Substitutions in a nanobody directed at 5-formyltetrahydrofolate cyclo-ligase

The chemical problem at this site on 5-formyltetrahydrofolate cyclo-ligase, an enzyme from Alphaproteobacteria, was to meet acidic, basic and nonpolar surfaces with a single set of loops. A helix carrying both kinds of charge lay beside loops containing glycines and aromatic rings. Burying a charge without a partner is costly, while rings and glycines call for a close fit. All structures and binding effects described here were predicted by computation, and none was measured.

Target sequence: MSDHDIDTEKAAARKAAHARRAEAHARSEPDASRLLASTLAEYRGLPLSGYLAIRSEIDPLPAMSEAAAYGPVGVPVIPGPAQPLKFARWTPETELVKGTFGAMVPADPEYFEPEVVIVPLVAFDARGGRLGYGGGFYDRTLELLRSRRRTIAIGFAYDEQQAGSIPLEPTDQPLDLLVTQSRILRF

Starting nanobody (VHH, 124 residues): QVQLVESGGGLVQTGDSLRLSCAASGRTARLYVMGWFRQAPGKERELVAAIDLYEDLTYYADFAKGRFTISRDNAKNMLYLRMSSLKPEDTAVYYCAAARYRAVIFTVAAVEYWGQGTQVTVSS

Predicted complex (target, then binder):
Amino acid sequence: MSDHDIDTEKAAARKAAHARRAEAHARSEPDASRLLASTLAEYRGLPLSGYLAIRSEIDPLPAMSEAAAYGPVGVPVIPGPAQPLKFARWTPETELVKGTFGAMVPADPEYFEPEVVIVPLVAFDARGGRLGYGGGFYDRTLELLRSRRRTIAIGFAYDEQQAGSIPLEPTDQPLDLLVTQSRILRF
Amino acid sequence: QVQLVESGGGLVQTGDSLRLSCAASGRTARLYVMGWFRQAPGKERELVAAIDLYEDLTYYADFAKGRFTISRDNAKNMLYLRMSSLKPEDTAVYYCAAARYRAVIFTVAAVEYWGQGTQVTVSS
């Protein structure tokens, strides 16, 4: 399969999954992150990264807020194209500033390296394959973090974001877990 | 391997409307965000408007809100900027821009692909 064919297949999968995610989000219940919070209880005290949900992303905020009582929590910051993410410390009281497309980022970031990473995604499959937002940021980041210490990657998504098959690339970093509003998948 | 080519610039009078076009070619299936930046003489390049290609969410700089509209035609791989109620301070080179990822802040630093620019001049 050529690089062009892989690009086209991934773009089609992203488009379909964005539509299903938007529908799931419109129907989402406030407790959609309950299983995530339950899963994170196994990792209390370890440095954790989550994310500040935008648009129709499933919202990890309740689970992140609970985890913040036990250890450091951070949110991703993109330092530039093709670079690993940095993770800025976050608490429910952190001052945030507005980015593009409704995104929020800490106003005065203090960086740290997480050992548990909640990974946002557009689509996933039964093997733990995933499609992200196109930049390879989490793959580069997990590669770097895992070169230094054991790092747990937890995908978080609505059930409806499951696809039949997602093309894998040699640079893809595996998830350890995938959590939805109704399921926990272990890989 | 994405090329961006702008067109539609020119000399117009205060109050006129103008539509800029950007043709994208190459490996365009990987693009996630497109937008328009502008650069007036002696000033830094600044974001005008941006659009997310998967959710069609738009962003406008404050000076553009209510006057400019970003849109796209997926079938033709075209991005547009319709500018109305033009003012002399809108005089600038306008650049088409794109990235293969959705940046939290779509600044000059986040852009992966630039066009060559098209001049817009608004006379008094």

Residues are numbered sequentially along each chain, without an antibody numbering scheme. In the starting model, the binder's CDR1 lay against the target's helix around D7 and H18, CDR2 reached from that helix to target R55 and F101, and CDR3 met the loops around target I54, T100 and Y133. Each design was made from, and compared with, the best one so far, called the parent.

(1) The first design combined D to N at position 52 in CDR2 with V to K at position 104 in CDR3. Binder D52 had rested against target F101, while V104 had touched target A103 and shared a backbone hydrogen bond with target T100. Predicted binding was far weaker, and the starting sequence remained the parent. The variant could not be placed reliably on the target, so its contacts were unknown. Losing an acid or bringing a charge into a nonpolar contact could each have been costly, but the two effects could not be separated.

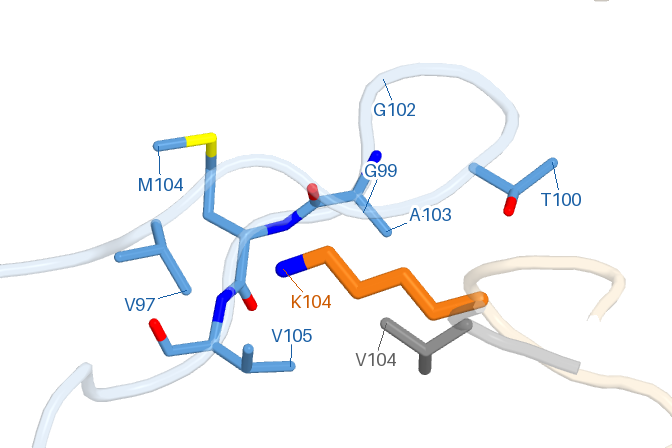
V to K at position 104, with the variant laid onto the parent's pose near target T100 and A103; in the close-ups, the old side chain is gray, the new one orange and the target's residues blue. Only one of the repeated predictions is pictured each time, with dashes for its possible hydrogen bonds; the text follows the consensus of the predictions, so the two can differ.

(2) The substitution was Y to H at position 54 in CDR2, where the tyrosine had lain along R14, K15 and H18 of the target helix. This design ranked worse and was dropped. Its position on the target was uncertain. A plausible inference was that the smaller, more polar ring covered the hydrocarbon stems of the arginine and lysine less well.

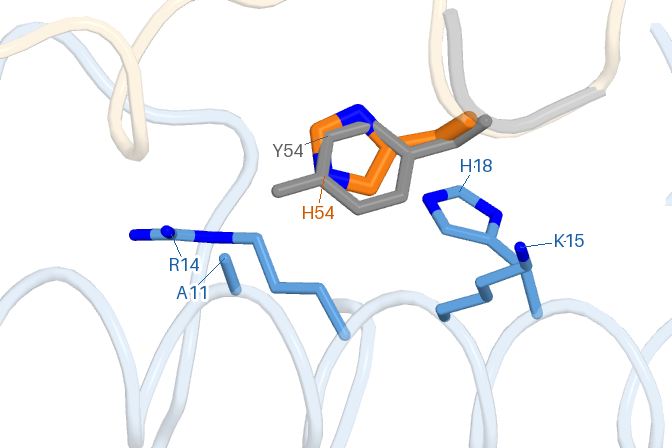
Y to H at position 54, beside target A11, R14, K15 and H18.

(3) In CDR3, Y to H at position 101 replaced a ring that had contacted target P81, G134, G135 and F137. Computed binding was essentially unchanged, and the parent was kept. The histidine lay against target F101 and F137, while several CDR2 contacts lapsed, including the salt bridge from binder E55 to target R55. A smaller ring apparently sufficed here, perhaps because it still found aromatic neighbours.

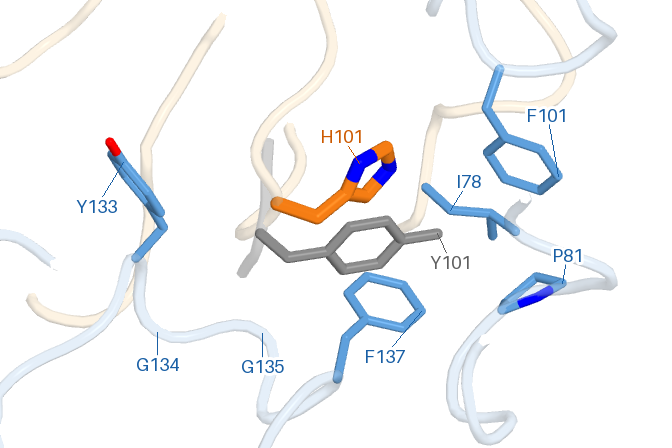
Y to H at position 101, among target P81, F101, G134, G135 and F137.

(4) This design carried Y to E at position 59, a CDR2 residue that had leaned on target T100 and F101. It ranked level with the parent and was not taken forward. The glutamate kept the contact with target T100 but not with F101, which binder R102 now touched. The tyrosine ring therefore seemed dispensable, possibly because other binder residues also covered that phenylalanine.

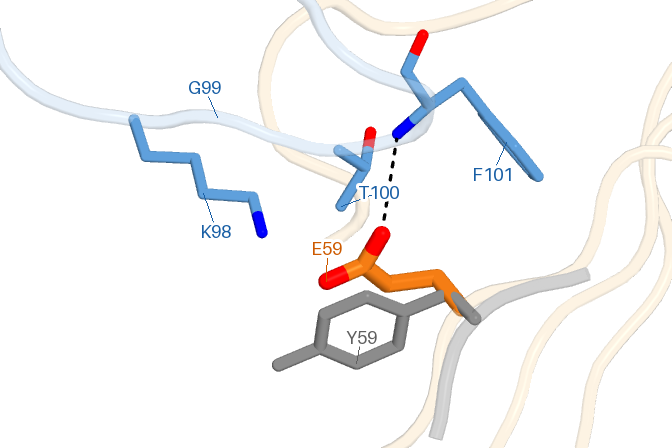
Y to E at position 59, near target T100 and F101.

(5) R to L at position 27 in CDR1 was paired with V to Y at position 104. The arginine had touched target D3 and formed a salt bridge with D7, and the valine had met target T100 and A103. The modelled interaction got weaker, so neither substitution was kept. L27 lay against target H4 instead of the aspartates, and binder A29 lost its contact with D7. Y104 preserved the valine's contacts and also reached target P76 and I78. Loss of the charge pair may have outweighed the added packing, although the tyrosine could also have been responsible.

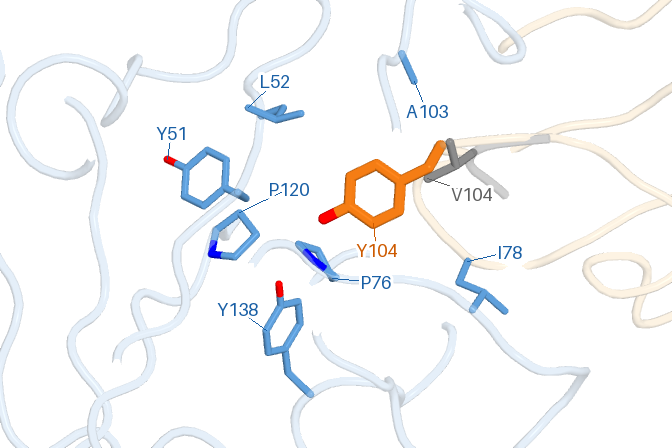
V to Y at position 104, with target P76, I78 and A103 among the surrounding residues.

(6) The next substitution was T to P at position 107, a CDR3 residue with no consistent contact on the target. Computed binding went up, and this design became the parent. The proline settled against target F101, while binder V33 and D52 gave up their contacts with that ring and binder E55 no longer packed against target R55. Proline sits well on aromatic faces and restricts the backbone, and either property could have contributed.

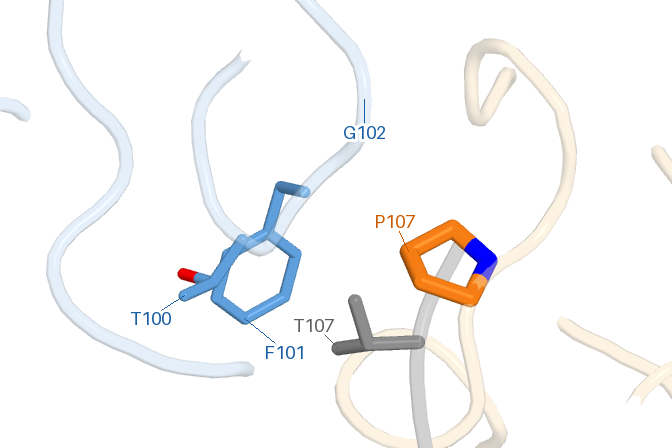
T to P at position 107, beside target T100, F101 and G102.

(7) R to H at position 27 altered, on its own, the residue that had engaged target D3 and D7. The design ranked far worse, and R27 was retained. The histidine touched target H4 and hydrogen-bonded to it, but the salt bridge was gone, as was a backbone hydrogen bond between binder R102 and target Y133. Histidine is short and mostly uncharged at neutral pH. Like the earlier leucine, it probably left the acidic end of the helix without enough positive charge nearby.

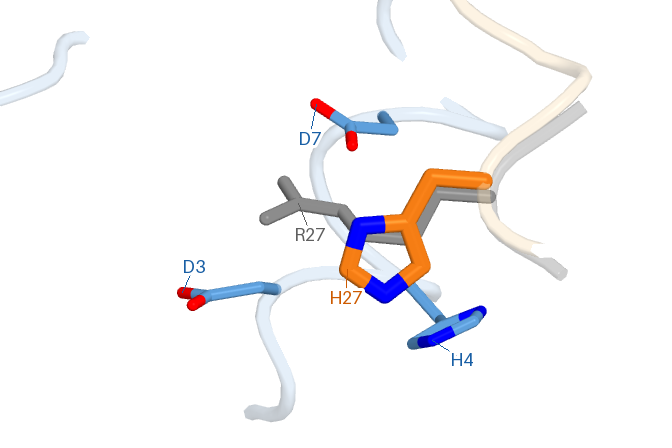
R to H at position 27, facing target D3, H4 and D7.

(8) A to V at position 103 enlarged a CDR3 side chain that had made no lasting contact with the target. Predicted binding was stronger, and the valine was carried forward in the new parent. The backbone of binder V103 now formed a hydrogen bond with target R55. Because the side chain did not make that bond, its effect may have been indirect, with the branched residue favoring a loop shape that suited the site.

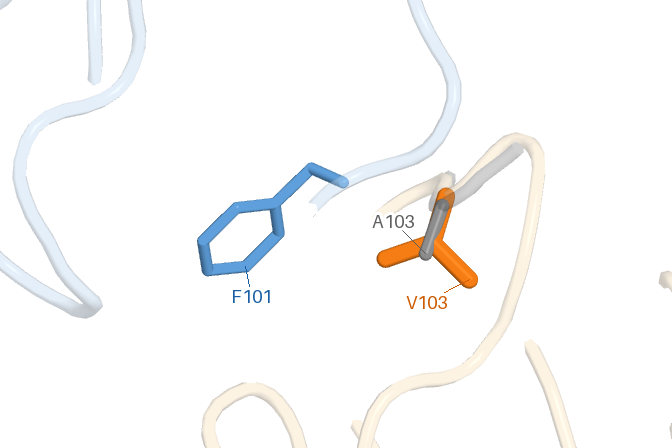
A to V at position 103, shown with target F101.

(9) Two CDR3 substitutions came together, R to T at position 100 and I to M at position 105. The arginine had only grazed target Y133, G134 and G135, and the isoleucine had rested on target K98 and G102. The pair ranked better, and both entered the parent. Binder T100 remained just as peripheral, and M105 kept only the contact with K98. Binder V103 exchanged its hydrogen bond to target R55 for packing against target F101. Removing an unpaired positive charge near a partly basic site may have helped, but the contacts gave no clear explanation, and neither substitution could be credited alone.

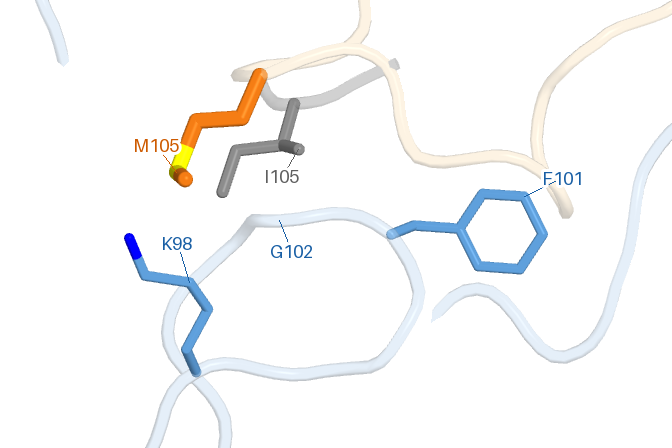
I to M at position 105, near target K98, F101 and G102.

(10) R to P at position 102 changed a CDR3 residue that had packed against target I54 and Y133, formed a salt bridge with E57 and made a backbone hydrogen bond with Y133. It had also lain close to the like charges of target R21 and R55. Computed binding went down sharply, and the design was discarded. Proline kept the packing but lost both polar links, as might be expected of a residue with neither a charge nor a backbone NH. Those links were probably worth more than the relief from repulsion and the hydrogen bonds gained elsewhere.

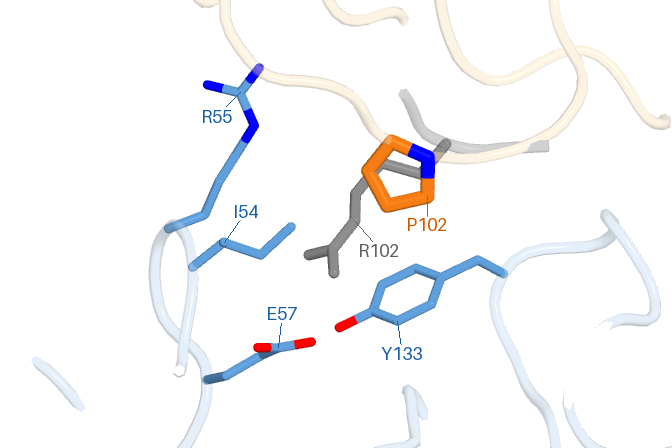
R to P at position 102, among target I54, R55, E57 and Y133.

(11) Y to W at position 101 placed a larger ring where the tyrosine had met target G134, G135 and F137. The modelled interaction was about as strong as before, so the tyrosine stayed. Tryptophan kept those contacts and extended to target I78 and F101, while binder R27 drew away from target D3. Together with the histidine result, this suggested that the position accepted rings of different sizes without rewarding extra bulk.

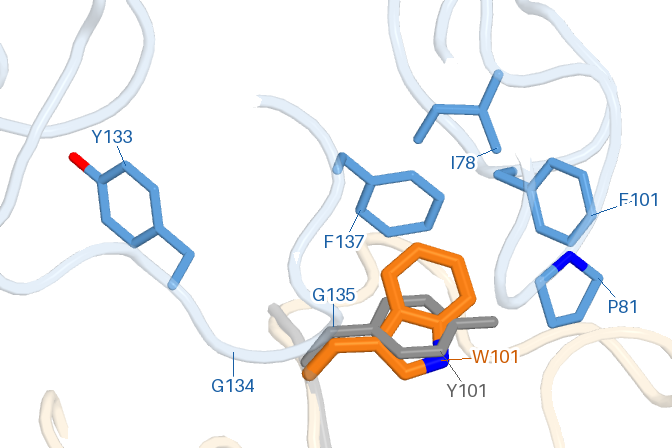
Y to W at position 101, surrounded by target I78, F101, G134, G135 and F137.

(12) In CDR1, R to Y at position 30 replaced an arginine that had lain against target D7. Predicted binding was much weaker, and the parent was unchanged. The tyrosine hydrogen-bonded to target D7 and E169 and touched D7 and G134. Along the helix, however, binder Y32 lost its hydrogen bond to H18, R27 lost its contact with D3, and Y54 lost its contact with A11. The likely costs were the removal of a positive charge near D7 and a poorer fit of the neighbouring residues.

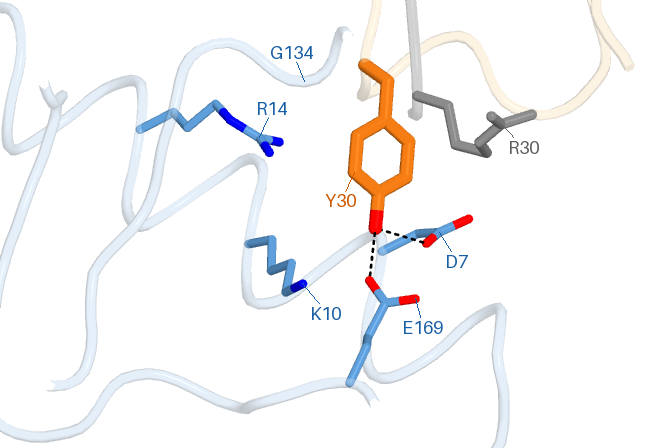
R to Y at position 30, near target D7, R14, G134 and E169.

(13) T to S at position 100 removed a methyl group from a binder residue that had only brushed target Y133, G134 and G135. The ranking hardly moved, and the threonine was kept. Serine was equally remote from the target, although binder V103 no longer packed against target F101. Either small polar residue appeared adequate at this marginal position.

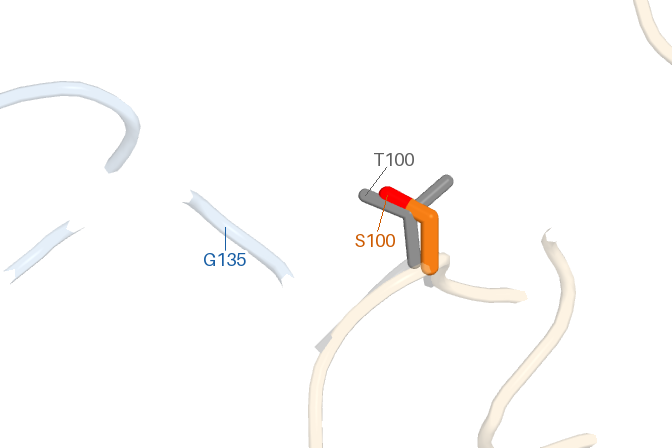
T to S at position 100, beside target G135.

(14) R to K at position 27 exchanged one basic residue for another at the contact with target D3 and D7. Computed binding held about steady, and the parent stood. The lysine barely reached D3 and formed no salt bridge with D7. Since lysine was tolerated and histidine was not, a positive charge near the aspartates seemed to matter more than that particular bridge, a reading also consistent with the leucine design.

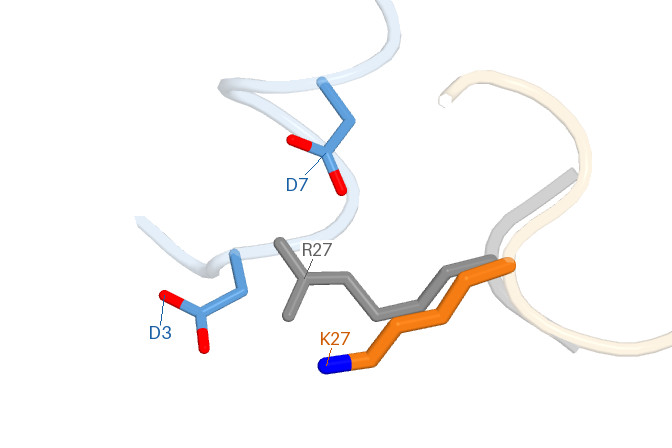
R to K at position 27, opposite target D3 and D7.

(15) Y to D at position 54 put an acid in place of the ring that had covered target A11, R14, K15 and H18 and whose backbone had hydrogen-bonded to K15. This design ranked far worse and was set aside. No dependable model of the complex emerged. Although an acid might seem well matched to these basic neighbours, the results with both aspartate and histidine suggested that this stretch of helix needed a broad, largely nonpolar cover.

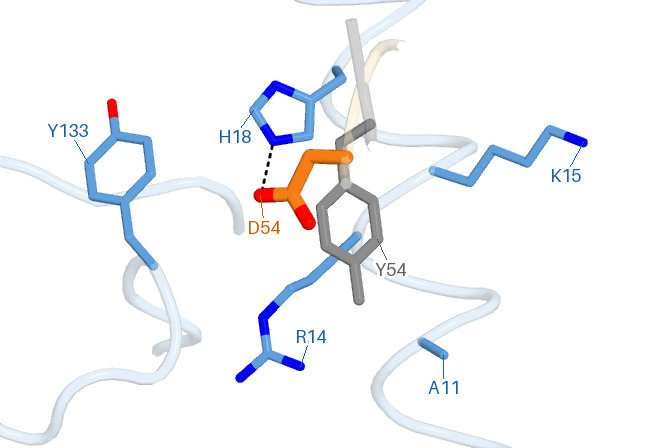
Y to D at position 54, with target A11, R14, K15, H18 and Y133.

The best design overall was design 9, which carried R to T at position 100, A to V at position 103, I to M at position 105 and T to P at position 107, all in CDR3. It ranked far better than the starting nanobody, and its interface was predicted with confidence.

Final sequence: QVQLVESGGGLVQTGDSLRLSCAASGRTARLYVMGWFRQAPGKERELVAAIDLYEDLTYYADFAKGRFTISRDNAKNMLYLRMSSLKPEDTAVYYCAAATYRVVMFPVAAVEYWGQGTQVTVSS

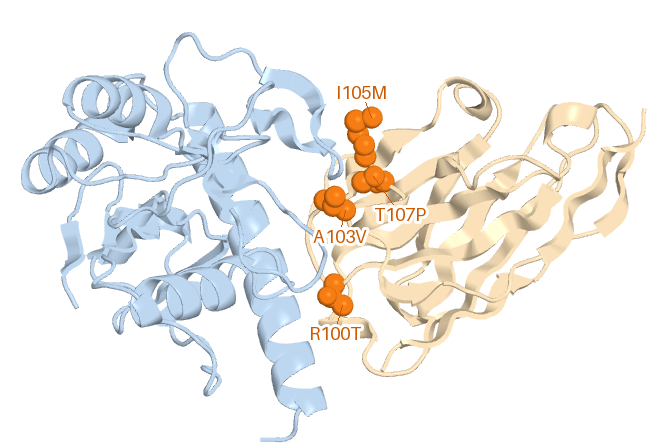
The whole final complex, with the target in pale blue, the binder in pale orange and the side chains that differ from the start as orange spheres.

Taken together, the predictions favored positive side chains at binder positions 27 and 30, near target D3 and D7, a tyrosine at 54 across the target helix, and an arginine at 102 linked to target E57 and the backbone of Y133. They also favored compact nonpolar CDR3 residues around target F101, namely proline at 107 and valine at 103. In the final model, binder Y32 hydrogen-bonded to target H18, and the CDR2 acids D52, E55 and D56 paired with the basic patch of target K15, R21 and R55, although none of these binder residues was varied alone. Position 101 accepted each ring tried, 100 accepted threonine or serine, and 59 tolerated glutamate in the starting design. The predictions argued against removing the positive charges at 27 and 30, placing a smaller polar residue at 54, or putting proline at 102, and they showed that added contacts did not by themselves make a better design.